# Substitutions in a minibinder against a DUF6950 domain-containing protein

The starting design is a 91-residue minibinder that rests two helices and their connecting loop against a DUF6950 domain-containing protein from Hyphomicrobiales. All structures and binding outcomes described here come from computation rather than experiment.

Target sequence: MSRAGALAAFLKPFAEKPVEWGIDDCTAVCARWLWQNGHAFELPIYRTRREAQAIIIRHGGLVATWDALLPTSIGERIGSPELGDIGIIDTRRYGPIGIIVAEGGVCLWREEHGGFHWIKPRDFLKVWALPE

Starting design: SMEDKLKEFEETLKKMHAEGKSKEEMVEVAMAFLREAKANIKEVTPSLVLRAMEIFFELAANGEDYEVPPELMKEAMNLLELANETQKAMQ

Computed backbone of the complex, before any changes:
Amino acid sequence: MSRAGALAAFLKPFAEKPVEWGIDDCTAVCARWLWQNGHAFELPIYRTRREAQAIIIRHGGLVATWDALLPTSIGERIGSPELGDIGIIDTRRYGPIGIIVAEGGVCLWREEHGGFHWIKPRDFLKVWALPE
Amino acid sequence: SMEDKLKEFEETLKKMHAEGKSKEEMVEVAMAFLREAKANIKEVTPSLVLRAMEIFFELAANGEDYEVPPELMKEAMNLLELANETQKAMQ
């Protein structure tokens, strides 16, 4: 299955599913994408936005949190983001959030009430490369 | 072929961008492309759908943060799913 096909299949279960914090919120859904692609690591246990924020504060920010949690097989992307990469963008309303890269820097942002929003951010805070 | 239609789509949006057409006008062209792709679903891969959306964002966003209208998002997501399911069924 192509990476584009794998992504399409991955997105389907979330299409009408409201966010569950710690399971498929914008950070957790990126972790699930990595797990599906064979990259094992533990996501901290949290059940609310407030608990997630506490974890982030302890690490010194969302980027620092992901740097601490991601396995060594997931390194920083050198060059332009590629299909399947995960990253963090800064948003005016919500601050830093996790996203999955689709194509050419177009990203998938987990929607609270179901599915994903498509966005092309101006800049990324950091992008981690999904290995082949 | 839908690959040829994708090239025509890109050329159309490039002309519209150069002519200063509105984002709303470009959305209508993108919606028409997605509908045509759906009508020719057996020629549509998930990659083609992602590439079409990348082309649209490149030309419509014009270097700015951009969030597309809900109807375009829904059509793109539906098409992505349908293309993947159709390609799997053909294997």

Binder helix 3 lies mainly across the target's strands, with L50, M53 and F57 gathered around target W118, and E58 forming a salt bridge with target K120. The following loop reaches target R122 and H117. Helix 4 meets W118 through M73 and M77, then runs along the target helix that carries G5, A8, L11 and K12.

Each round makes one substitution in the template, meaning the best design so far, and is judged against it.

## The contact faces of helices 3 and 4

Round 1 tests M77Y in helix 4, where the methionine lies against target L11 and W118. The substitution is predicted to diminish binding sharply. No reliable bound arrangement emerges, so the tyrosine's contacts are unknown. A flexible methionine probably fits between the target's helix and strand in a way that a rigid ring cannot.

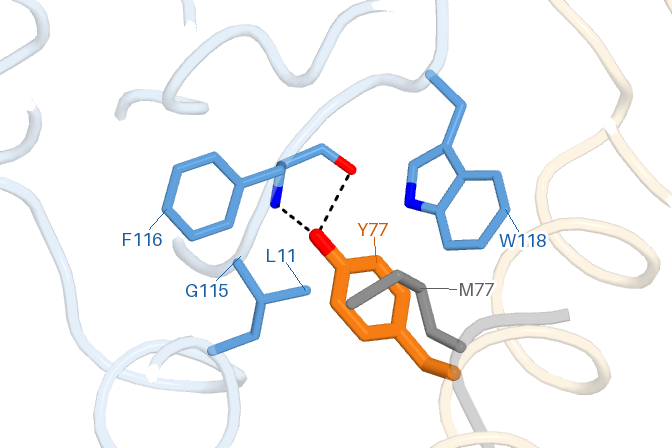
M77Y beside target L11 and W118, with the old side chain in gray, the new one in orange and target residues in blue. Throughout, dashed lines are the polar contacts of just the one model drawn; the discussion ignores those that don't recur across predictions.

Round 2 moves along helix 4 to N84Y, replacing an asparagine that touches target G5 and A8. This is computed to be strongly unfavorable, and the binder can no longer be placed with confidence. Such small target residues let the helices approach closely, which may leave too little room for tyrosine.

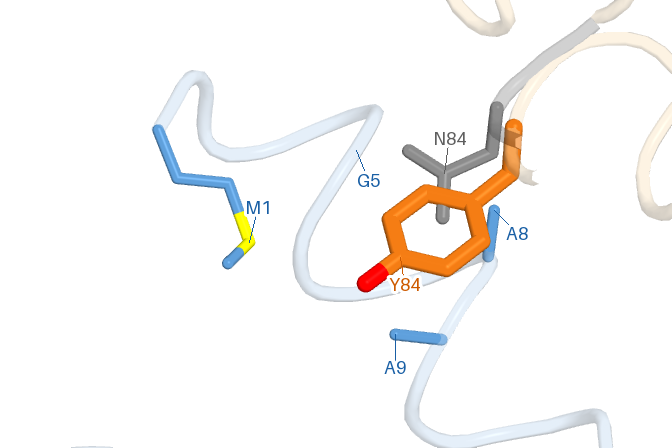
N84Y with target G5, A8 and A9.

In round 3, L50N alters a helix 3 leucine that contacts target A4, L83 and W118. Predicted binding falls steeply, and the modelled complex is too uncertain to interpret. Asparagine is close to leucine in size but polar, so the likely cost is an amide in a hydrophobic patch with few hydrogen-bond partners.

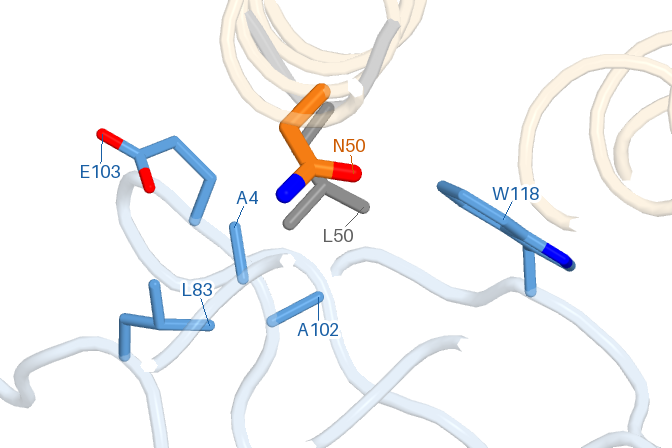
L50N laid onto the template's pose, with target A4, L83 and W118.

Round 4 introduces P46V in helix 3, where the proline sits against target A4 and G5. The change is computed to be highly unfavorable and yields no dependable pose. Both residues are nonpolar, which suggests that proline's compact ring or its restraint on the backbone matters here.

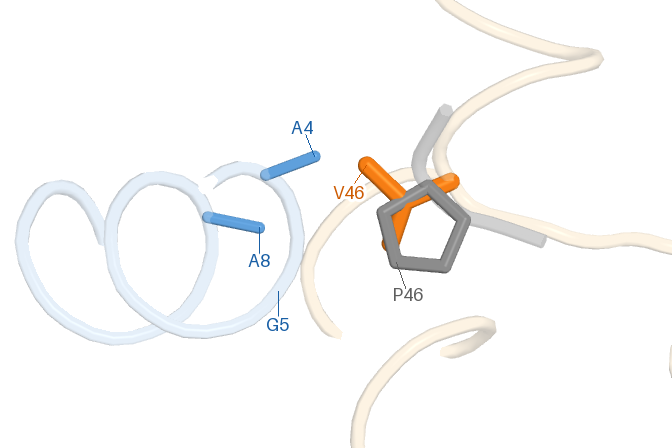
P46V near target A4, G5 and A8.

## Charged positions in helix 3 and the loop

Round 5, E58D, shortens the binder glutamate that pairs with target K120. Predicted binding is essentially unchanged, and the starting design remains the template. Aspartate keeps the salt bridge, presumably because the flexible lysine can accommodate a shorter partner.

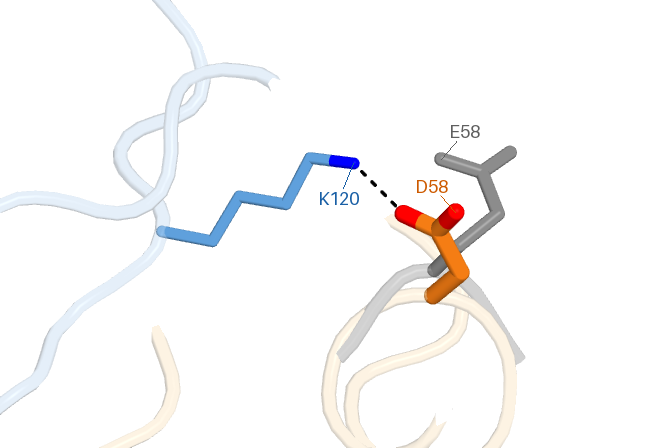
E58D and target K120.

In round 6, R51Y replaces a helix 3 arginine that lies against target E103. It is predicted to diminish binding. The tyrosine only grazes E103, and a long, positively charged side chain plausibly suits this acidic neighbor better than a neutral ring.

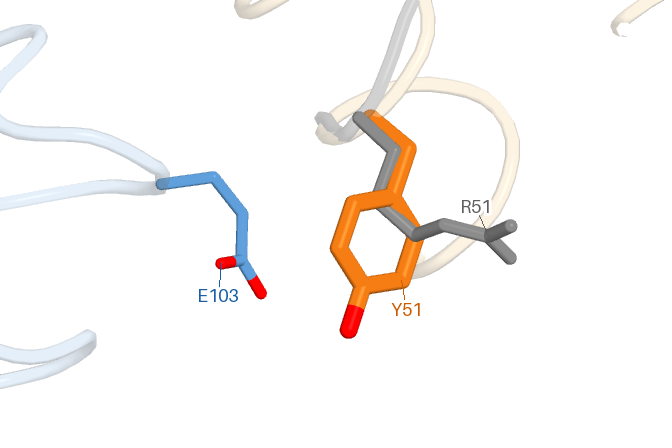
R51Y and target E103.

Round 7 applies E67A to the loop, where the glutamate rests on target H117. The computed effect is neutral, and the substitution is not kept. Alanine hardly reaches H117, suggesting that the original contact contributes little.

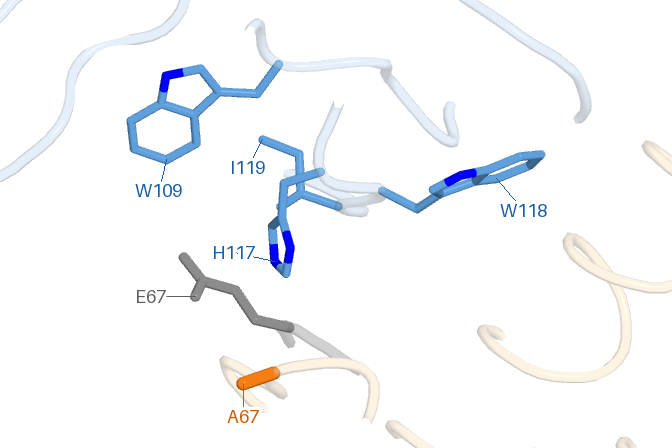
E67A with target H117, W118 and I119.

Round 8 returns to the partner of target K120 with E58Q, which keeps the length but removes the charge. Binding is predicted to stay about level, so the template stands. Glutamine makes only marginal contact with K120, and binder R51 loses its contact with target E103. The salt bridge at position 58 thus appears dispensable in this design.

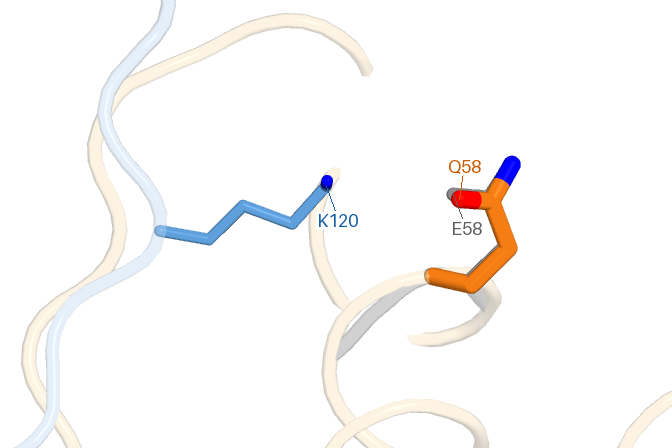
E58Q and target K120.

## Helix positions over the target's strands

Round 9 tests M73L in helix 4, at a methionine touching target H117 and W118. A large loss of binding is predicted, with no trustworthy placement of the binder. Leucine is also hydrophobic, so its branched shape may be the difficulty, though there are no contacts to confirm this.

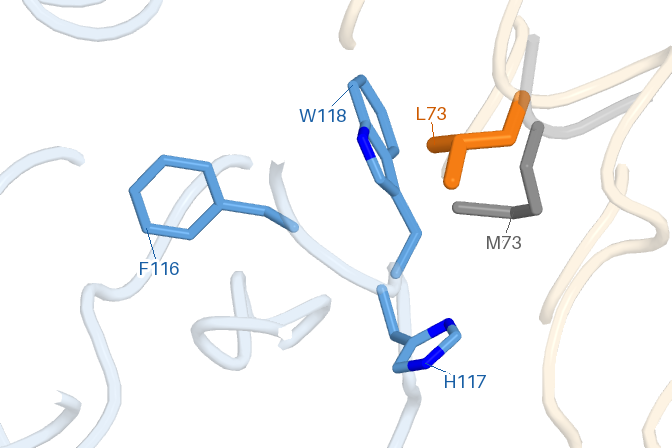
M73L beside target F116, H117 and W118.

In round 10, E54A trims a helix 3 glutamate that lies against target E103, G104 and V106. The substitution is predicted to boost binding greatly, and this variant becomes the template. Alanine retains only the contact with E103. The likely gain comes from removing a negative charge held beside another glutamate and against a nonpolar valine. A residue can make several contacts and still cost more than it contributes.

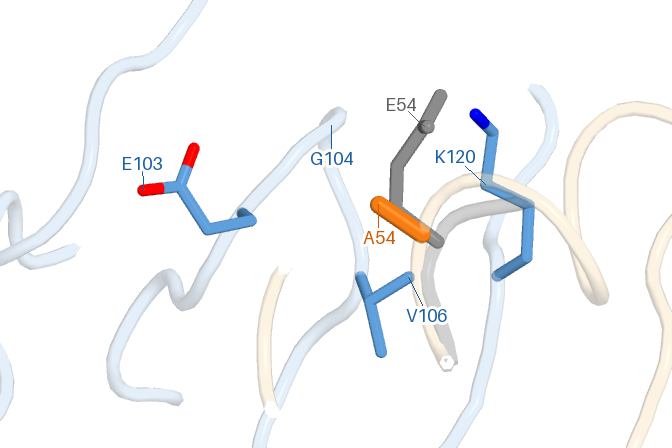
E54A with target E103, G104 and V106.

Round 11 adds A76L to the E54A template, in which this helix 4 alanine touches target W118. The result is computed to be strongly unfavorable. Leucine still contacts W118, but binder M53 no longer does. The larger side chain seems to disturb the existing fit around the tryptophan, and A76 is retained.

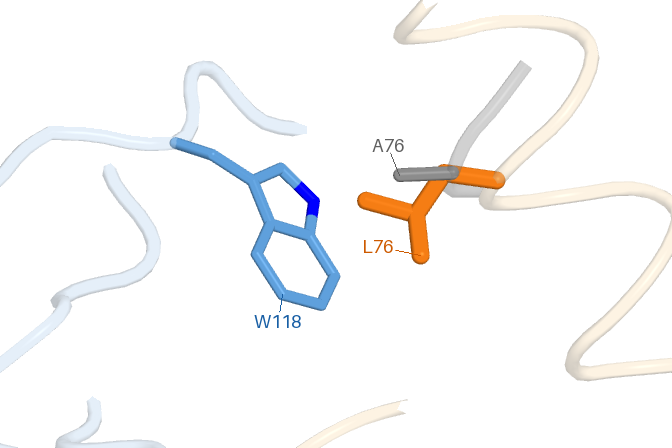
A76L and target W118.

## The loop beside target H117

In the current template, binder E67 hydrogen-bonds to target H117 and lies against both H117 and I119. Round 12 reverses its charge with E67R, which is predicted to diminish binding. Arginine preserves the hydrogen bond and contact with H117 but loses I119. Its positive charge may be poorly suited to a target segment that also carries K120 and R122.

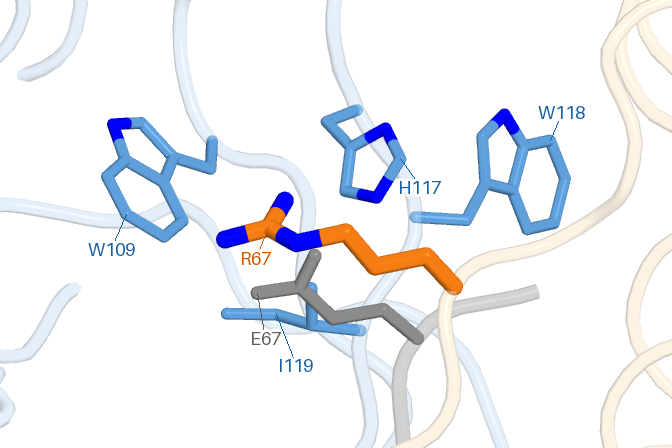
E67R near target H117 and I119.

Round 13 tries E67S, putting a short polar residue in place of the same glutamate. Predicted binding holds steady, and the template is unchanged. Serine gives up the H117 hydrogen bond and only brushes target W118 and I119, so lost contact with I119 is unlikely to explain the arginine result by itself.

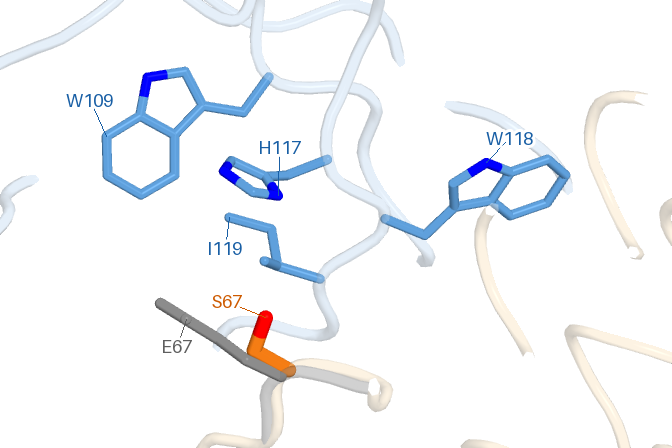
E67S with target H117, W118 and I119.

With E67W, round 14 exchanges that glutamate for a large aromatic residue. This is computed to make no appreciable difference, and E67 stays. The new ring makes just a glancing contact with target W118. Since alanine, serine and tryptophan are all tolerated, charge is a better explanation than size for the arginine penalty.

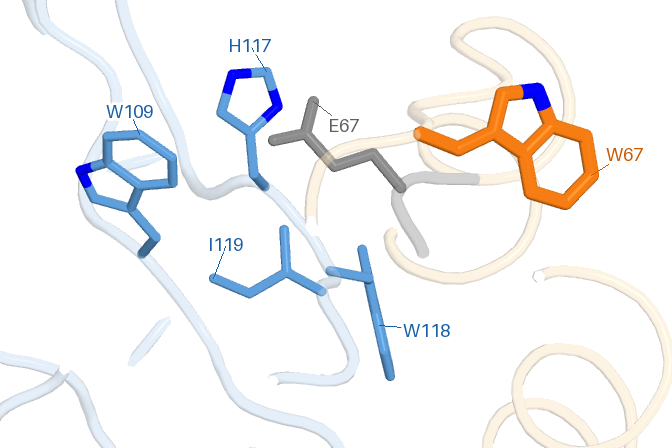
E67W among target W109, H117, W118 and I119.

## Helix 4 along the target helix

Round 15 tests E81Y, at a binder glutamate that lies along target K12 and forms a salt bridge with it. The substitution is computed to be favorable, making E54A/E81Y the template. Tyrosine spans target L11, K12 and A15, and binder N84 gains a hydrogen bond to the backbone of target G5. Meanwhile, binder D65 loses its hydrogen bond to the backbone of target R122, and binder L80 loses a contact it had with W118 in the previous template. Broader nonpolar coverage of the target helix probably outweighs these losses and that of the salt bridge.

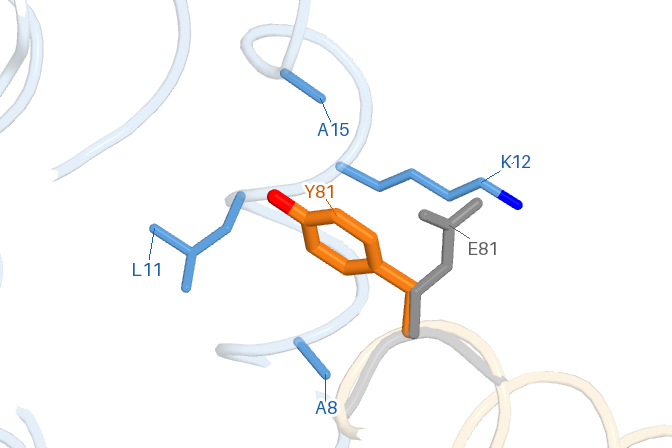
E81Y beside target L11, K12 and A15.

## Around the strand carrying target W118

In round 16, V68A shrinks a loop valine that has no consistent contact with the target. It is predicted to boost binding, and the template becomes E54A/V68A/E81Y. The backbone of A68 now hydrogen-bonds to that of target W118, and binder Y66 pairs likewise with target K120. Binder A61 also meets K120, and D65 regains its bond to the R122 backbone, although binder G63 loses a backbone hydrogen bond to R122. Removing valine's branches apparently lets the loop settle alongside the target strand, so a side-chain change can act through the main chain.

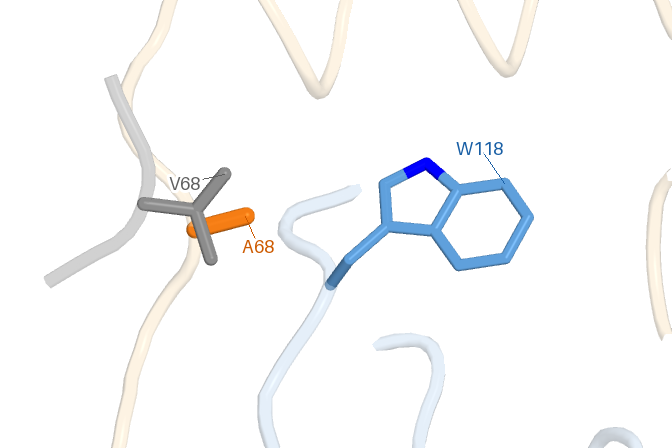
V68A and target W118.

Round 17 makes M73A, cutting back the helix 4 methionine that touches target H117 and W118. Computed binding is about the same, and the substitution is not carried forward. Alanine keeps the W118 contact, while binder E67 picks up target I119. The contrast with M73L suggests that an ill-fitting shape costs more here than lost bulk, although the two were tested on different templates.

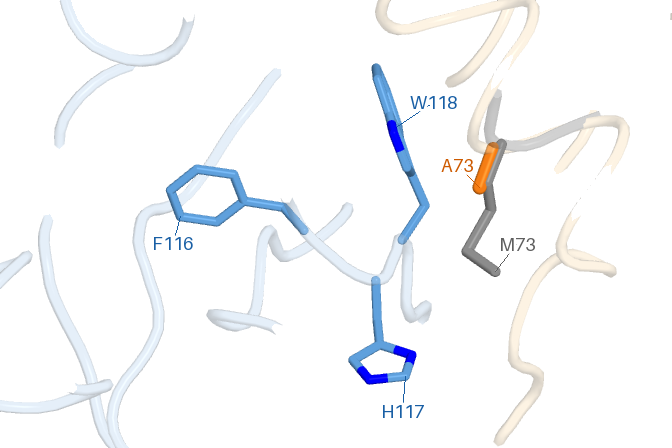
M73A beside target F116, H117 and W118.

## Helix 3 at target A4 and G5

Round 18 introduces P46G, removing the binder ring that rests on target A4 and G5. The change is computed to be unfavorable, and proline is retained. Glycine scarcely touches A4 and probably makes this part of the helix more flexible. Together with P46V, this points to a preference for proline's particular shape and rigidity.

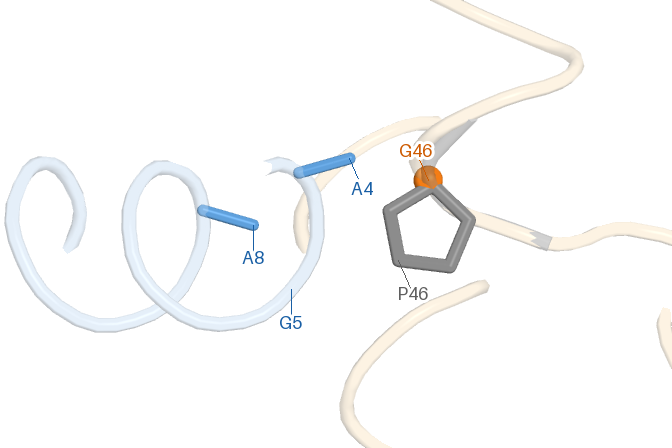
P46G near target A4, G5 and A8.

## The whole interface

The best design of the series is E54A/V68A/E81Y. It is predicted to bind far better than the starting design, and its interface is modelled with confidence.

Final design: SMEDKLKEFEETLKKMHAEGKSKEEMVEVAMAFLREAKANIKEVTPSLVLRAMAIFFELAANGEDYEAPPELMKEAMNLLYLANETQKAMQ

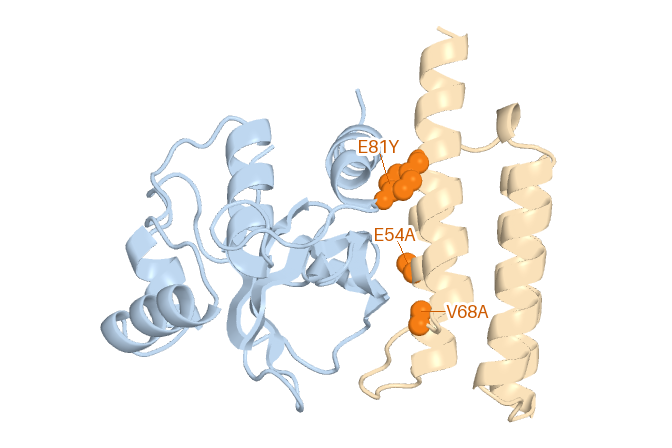
The final complex, with the target in pale blue, the binder in pale orange and the side chains of A54, A68 and Y81 as orange spheres.

The predictions favor a closely fitted hydrophobic cluster around target W118, supplied by binder L50, M53, F57, M73, A76 and M77. They prefer a nonpolar residue at 50, a small one at 76 and flexible methionine at 77, while position 73 accepts methionine or alanine. The roles of M53 and F57 are inferred from contacts alone. Along the target helix, the preferred binder residues are compact P46 and N84 near target G5, and an aromatic ring at 81 across target L11, K12 and A15.

Elsewhere, predicted binding benefits from a small, uncharged residue at 54 and arginine at 51, both beside target E103, and from alanine at 68, where the loop pairs with the target backbone. Positions 58 and 67 are comparatively permissive. The features to avoid, according to these predictions, are an acid at 54, arginine at 67, a polar residue at 50, leucine at 73 or 76, tyrosine at 51, 77 or 84, and loss of the proline at 46.